A phenylalanine one residue from the end of the chain, with a leucine beside it, formed a hydrophobic landmark in a site built from strands, helices and loops. The target was complement C1q-like protein 3 from scallops (Pectinidae), possibly a single domain of it, and the binder was a 65-residue minibinder.

Target sequence: MAVYGSKLQYLNQQVGSTNKALQDLRYKYEQLQTFLIENVMPKLQDALPYQPGEQGSKVEEQTKEHSQNIAFYAIVSSDTETNPVVFDKVYVNEGGCYDNTTGVFTCSVSGVYQITWSVETFGEEDVGTILDVNGEEFGYTWTDSQDQQYDTSTNVAVLRLNTADVVKVILQAGSKVDARQSSFTGHFLFT

Starting binder: MDAIIVQFNNSKDLQLFTQFVLPLAQYGGITFDELYEYIKEFLKFLGIDKVERRKEKKKKKKKKK

All structures and binding effects here were computed, and would need confirming by experiment. Each design made replacements in the best binder so far, called the template. The first template was the starting binder, which could not be placed reliably on the target.

The variant with M to Y at position 1 and E to K at position 41 showed no real change in predicted affinity. An aromatic ring at the binder's N-terminus and a charge reversal in its second helix still left it without a settled position, so no contacts could be assigned. Neither replacement was kept.

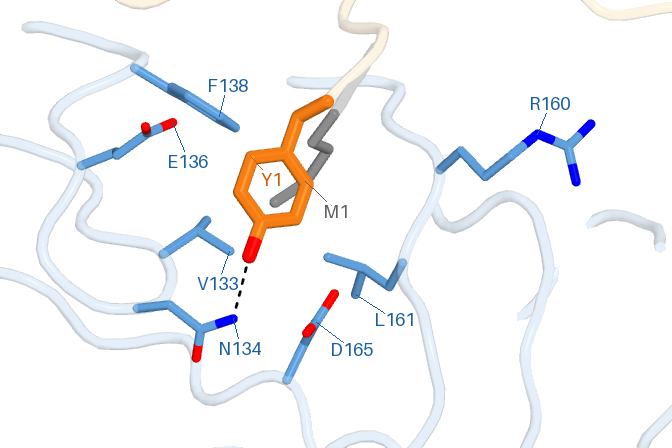
M to Y at position 1, with the old side chain gray, the new one orange, and target residues including V133, F138 and D165 blue. In every panel, a dashed line is a polar contact in that particular model; some don't hold up in repeat predictions, and the text doesn't count them.

When the binder took on V to I at position 6 and K to E at position 12, the predicted result was improved binding. A defined pose appeared, with I6 in the binder's strand making a backbone hydrogen bond to target V156, as paired strands do. Binder E12, in the first helix, had no consistent partner. Isoleucine's extra carbon may have helped seat the strand, though the two replacements were not separated. Both entered the template.

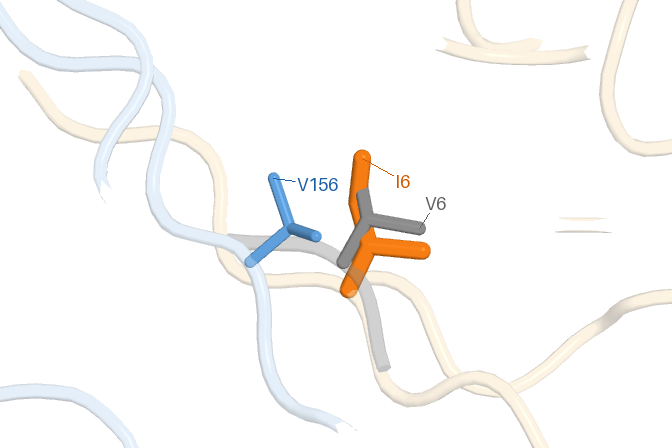
V to I at position 6, beside target V156.

The modelled interface for I to S at position 6 and E to F at position 41 was far worse than the template's. Binder I6 had paired with target V156 and binder E41 had rested on target F35; now the pose was uncertain altogether. Serine is small, polar and less inclined to form strands, which could have undermined the pairing, although the new phenylalanine may have contributed. The template stayed.

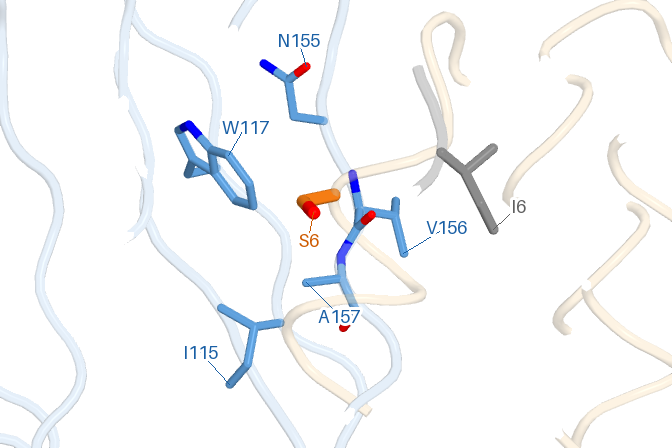
I to S at position 6, overlaid on the earlier pose, with target N155, V156 and A157.

The predicted affinity conferred by L to A at position 22 and F to N at position 32 trailed the template's. Binder L22 had only grazed target H187 and L189, whereas binder F32, in the second helix, had lain against target V112, V158 and L159. The design had no dependable pose, plausibly because a small amide could not cover that hydrophobic patch, and both replacements were dropped.

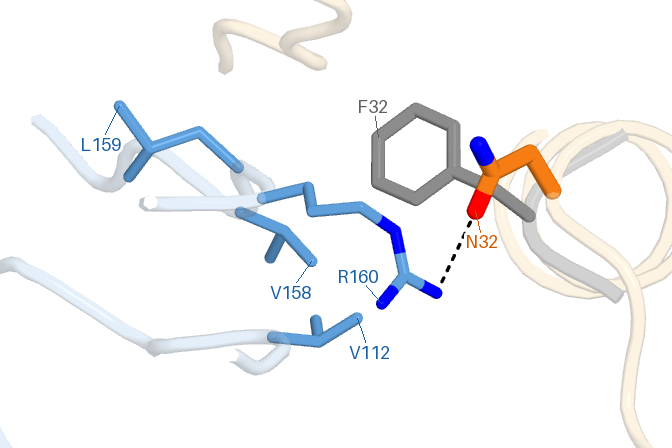
F to N at position 32, with target V112, V158 and L159.

For M to R at position 1 and V to T at position 21, the computed binding outlook was positive. Binder R1 kept methionine's contacts with target V133 and F138, gave up those with L159 and L161, and added a salt bridge to D165 and a hydrogen bond to the R160 backbone. In the first helix, binder V21 had leaned on target L189, while threonine hydrogen-bonded to target Q114. Either new polar pairing could have helped, and both replacements were carried forward.

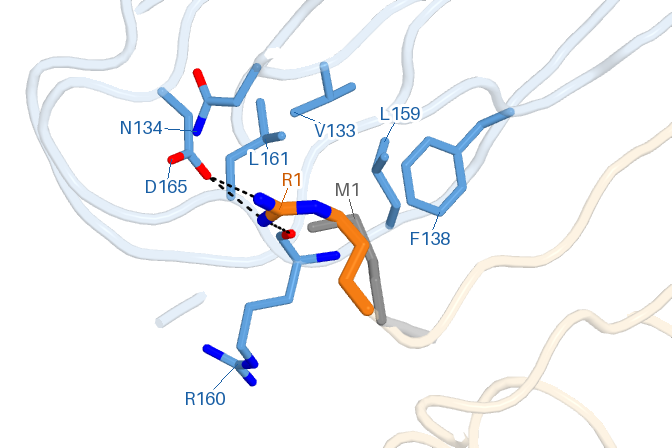
M to R at position 1, with target F138, R160 and D165.

The variant with L to I at position 24 and K to Y at position 59 showed about the same predicted affinity. Binder residue 24 exchanged packing against target L44 for a glancing touch on V40. In the binder's tail, Y59 brushed target Y140 where lysine had been free, and R54 left target F138. The template was unchanged.

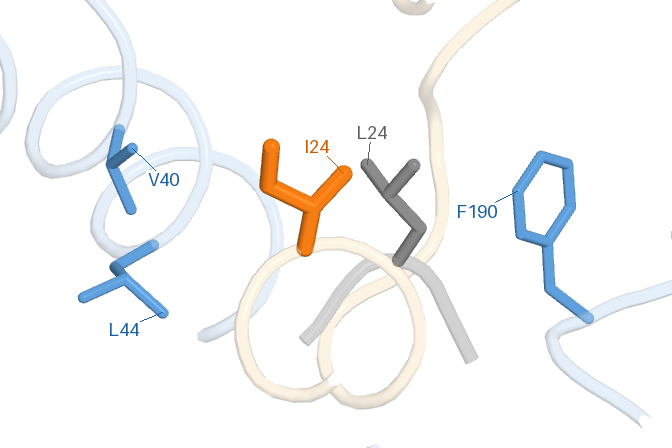
L to I at position 24, with target V40, L44 and F190.

When the binder took on I to H at position 5 and F to Y at position 8, the result was a large predicted loss of binding. Binder I5 had covered target G139 and A157; histidine kept G139, lost A157 and hydrogen-bonded to N155. Binder Y8 preserved phenylalanine's backbone bond to target T154 and contact with V156, which binder F17 now also reached. These modest shifts did not explain so large a loss, though burying polar groups along the strand may have been costly. Neither replacement was kept.

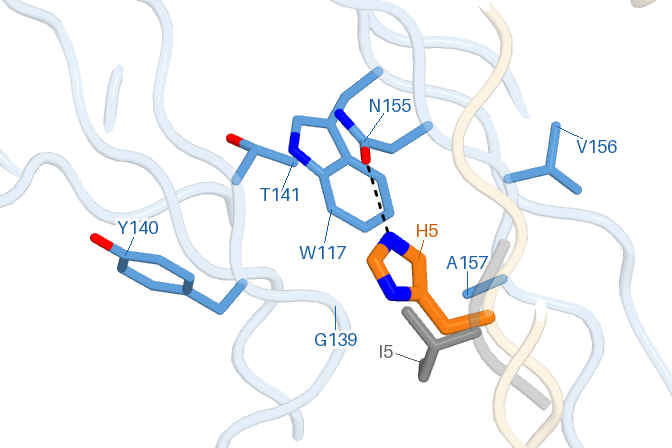
I to H at position 5, with target G139, N155 and A157.

The modelled interface for N to S at position 10, P to F at position 23 and G to P at position 28 was far better than the template's. Binder P23 had made no lasting contact, but phenylalanine reached L36, M41 and L44 on the target's helical surface. Binder G28 had skimmed target L48 and F190, whereas proline settled against L48 and Y50. Binder residue 10 stayed free, and R1 lost target V133. Added hydrophobic burial probably helped, perhaps along with removing a proline from the first helix and stiffening the next loop. No replacement was tested alone, and all three joined the template.

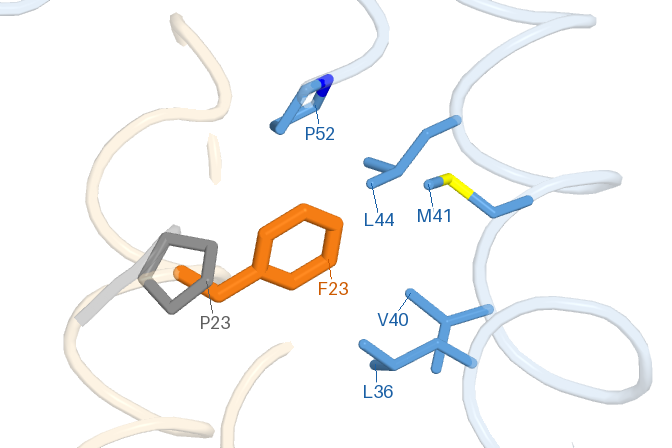
P to F at position 23, with target L36, M41 and L44.

The predicted affinity conferred by Y to L at position 38 and K to A at position 64 roughly equalled the template's. Binder residue 38, in the second helix, kept target K43 but lost V40, and the tail position remained unengaged. Binder I30 and I39 gained packing while I6 and E41 lost some, possibly an even trade. The template stood.

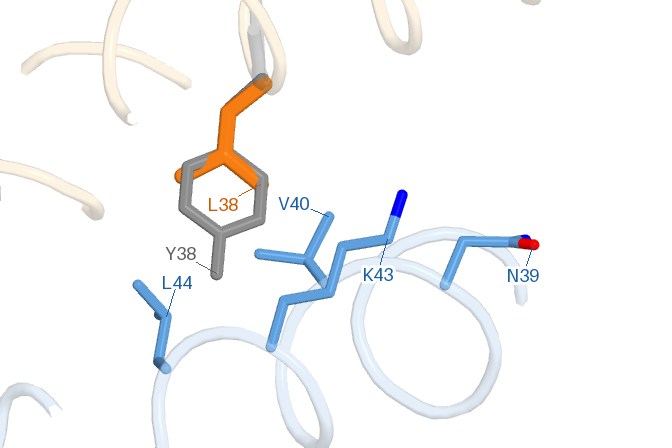
Y to L at position 38, with target V40 and K43.

For T to S at position 18, Y to D at position 27 and K to E at position 57, the computed binding outlook was neutral. Serine preserved threonine's hydrogen bond to target Q114. Binder D27 kept target L44 but lost tyrosine's reach to A47 and L48, and binder residue 57 left target E136. Those contacts seemed dispensable in this combination, which was not adopted.

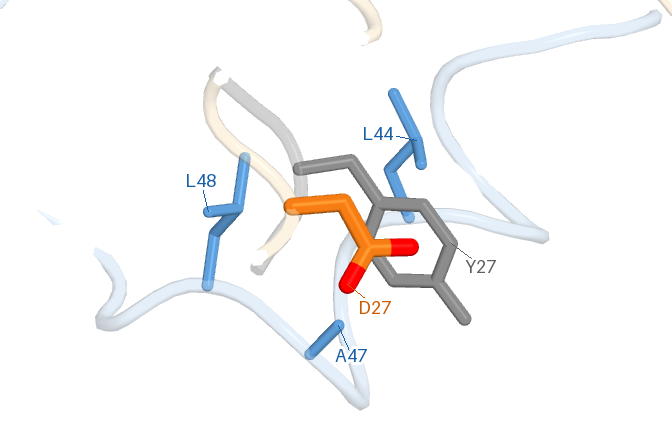
Y to D at position 27, with target L44, A47 and L48.

The variant with D to M at position 2 and A to I at position 25 showed a loss in predicted affinity. Binder residue 2 made only faint contact either way. Isoleucine met target L189 and F190 just as alanine had, but binder T21 lost its packing against target L189, and binder I6 against target V156. A bulky, branched side chain may have wedged the first helix away from a close fit. Both replacements were discarded.

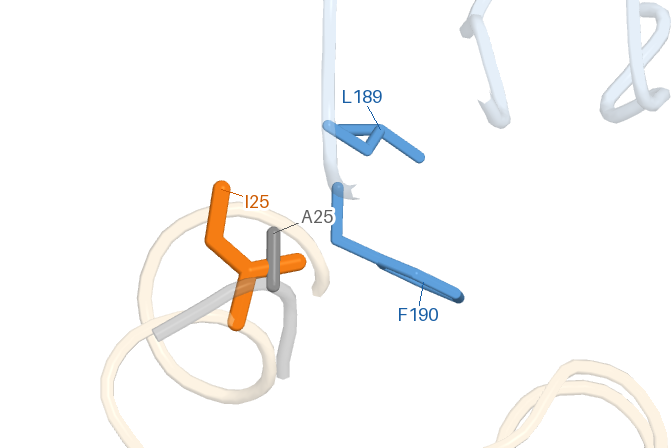
A to I at position 25, with target L189 and F190.

When the binder took on I to L at position 30 and Y to L at position 38, predicted binding hardly changed. Binder L30 kept target F190 and added L44 and A47, while binder L38 held both of tyrosine's partners, target V40 and K43. Binder I39 gained target V158, but binder L16, F20 and F23 lost some helical contacts, perhaps cancelling the gains. The template remained.

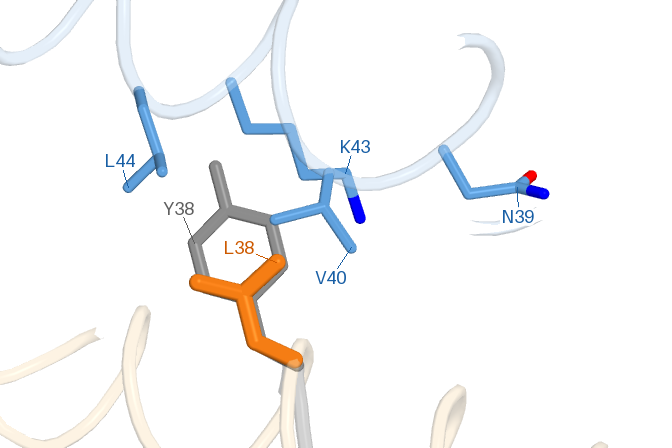
Y to L at position 38, with target N39, V40, K43 and L44.

The modelled interface for N to K at position 9 and A to S at position 25 was about equal to the template's. Binder residue 9, in a loop, had no regular partner in either form. Serine kept target L189 and lost F190. Set beside the isoleucine design, this suggested that small size mattered more than hydrophobicity at position 25. Neither replacement was retained.

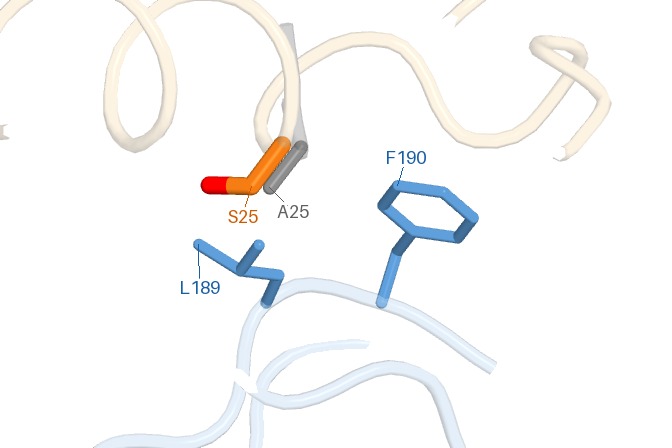
A to S at position 25, with target L189 and F190.

The predicted affinity conferred by Q to N at position 7 and N to K at position 9 roughly matched the template's. Binder Q7 had hydrogen-bonded to target S153, and the shorter amide added N155 and the T154 backbone. Binder K9 stayed free, F20 gained target L32, and I6 lost packing against target V156. Extra hydrogen bonds brought no evident benefit, perhaps because they only displaced bonds to water, and the template stayed.

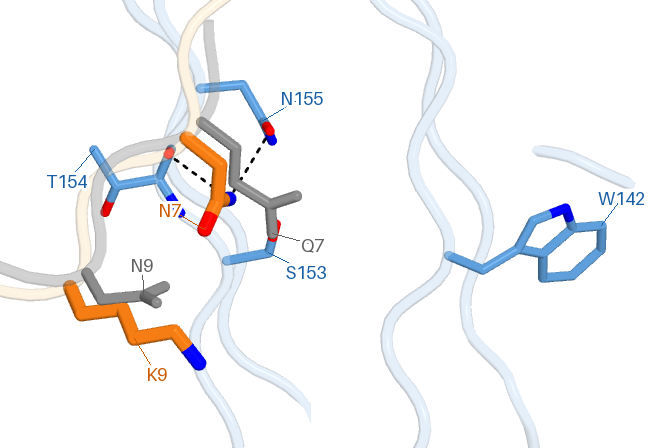
Q to N at position 7 and N to K at position 9, with target S153, T154 and N155.

For F to M at position 8 and F to I at position 42, the computed binding outlook was neutral. Methionine kept the backbone bond to target T154 and the contact with V156, and also lay against T154. Binder residue 42 held target L32 but lost F35; binder I39 gained target V158, and binder R1 lost a backbone hydrogen bond to target E136. Neither ring appeared essential when another hydrophobic side chain stood in. The design was set aside.

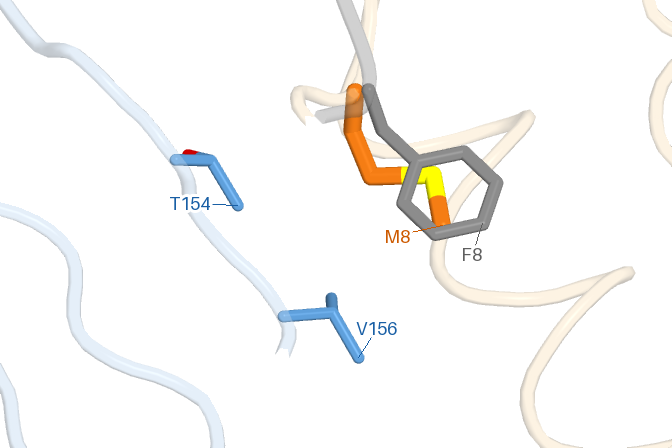
F to M at position 8, with target T154 and V156.

The variant with L to I at position 24 and Y to L at position 38 showed essentially unchanged predicted affinity. Binder residue 24 still only grazed target V40, and now L44 too, while binder L38 kept target V40 and lost K43. Small shifts at binder R1, I6 and L16 had no apparent net effect, and the template stood.

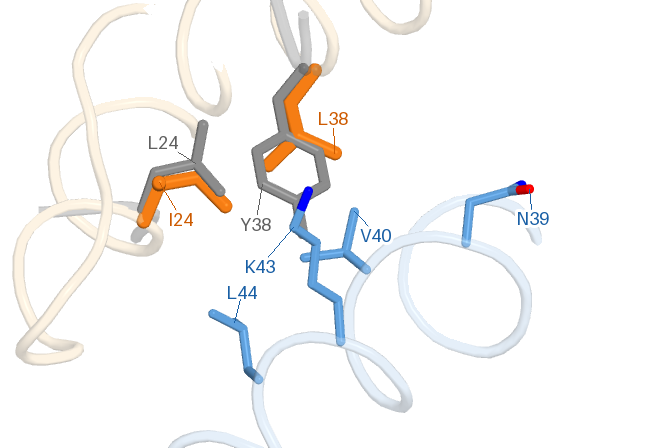
Y to L at position 38 and L to I at position 24, with target V40, K43 and L44.

When the binder took on Y to I at position 38 and K to H at position 59, predicted binding stayed about level. Isoleucine retained target V40 but not K43, and the tail position had no stable contact before or after. Binder I30 and I39 picked up target L44 and V158 respectively, possibly compensating for the missing ring. Neither replacement was carried forward.

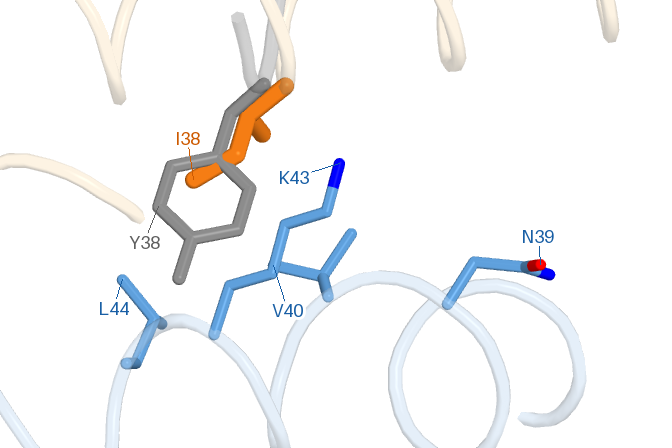
Y to I at position 38, with target V40 and K43.

The modelled interface for Q to R at position 7 and K to Q at position 58 was on a par with the template's. Arginine gave up the hydrogen bond to target S153 and merely brushed Y140, T154 and N155. Binder residue 58 stayed free, and I6 lost packing against target V156. The side-chain hydrogen bond therefore seemed optional. The template was retained.

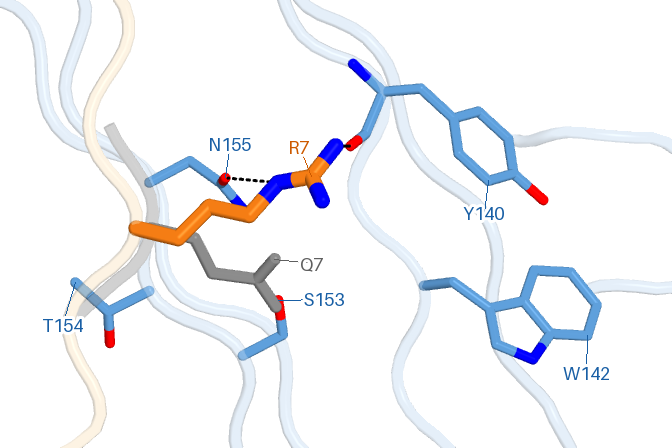
Q to R at position 7, with target Y140, S153, T154 and N155.

The best design overall was the template that carried R1, I6, S10, E12, T21, F23 and P28. It had a confidently modelled interface and was predicted to bind far better than the starting binder.

Final binder: RDAIIIQFNSSEDLQLFTQFTLFLAQYPGITFDELYEYIKEFLKFLGIDKVERRKEKKKKKKKKK

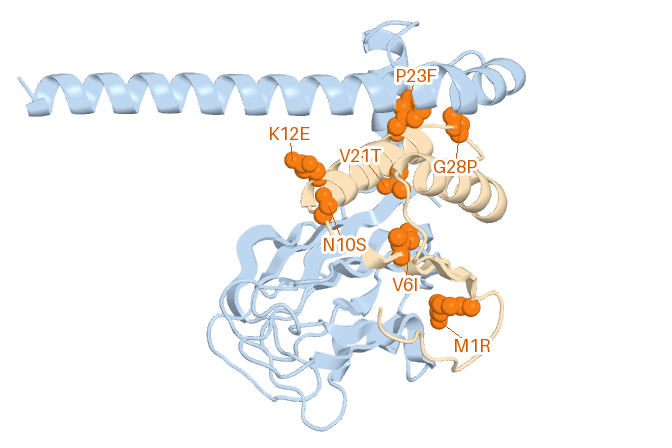
The whole final complex, with the target pale blue, the binder pale orange, and side chains that differ from the start as orange spheres.

The predictions favored a binder strand whose backbone paired with target V158, V156 and T154 through positions 4, 6 and 8, with isoleucine at 5 and 6 and a nonpolar side chain at 8. They favored hydrophobic cover beyond it: binder F23 on target L36, M41 and L44, binder P28 on target L48 and Y50, and binder F32 on target V112, V158 and L159. Polar groups suited places with a ready partner, with arginine at position 1 facing target D165 and hydroxyls at 18 and 21 facing target Q114. Position 25, against target L189 and F190, did best when small.

Because replacements always came in groups, these preferences remained inferences. On that footing, the predictions argued against polar groups at binder positions 5, 6, 8 and 32 and against bulk at 25, and showed little to gain from the changes tried at 7, 9, 24, 38 or the lysine-rich tail.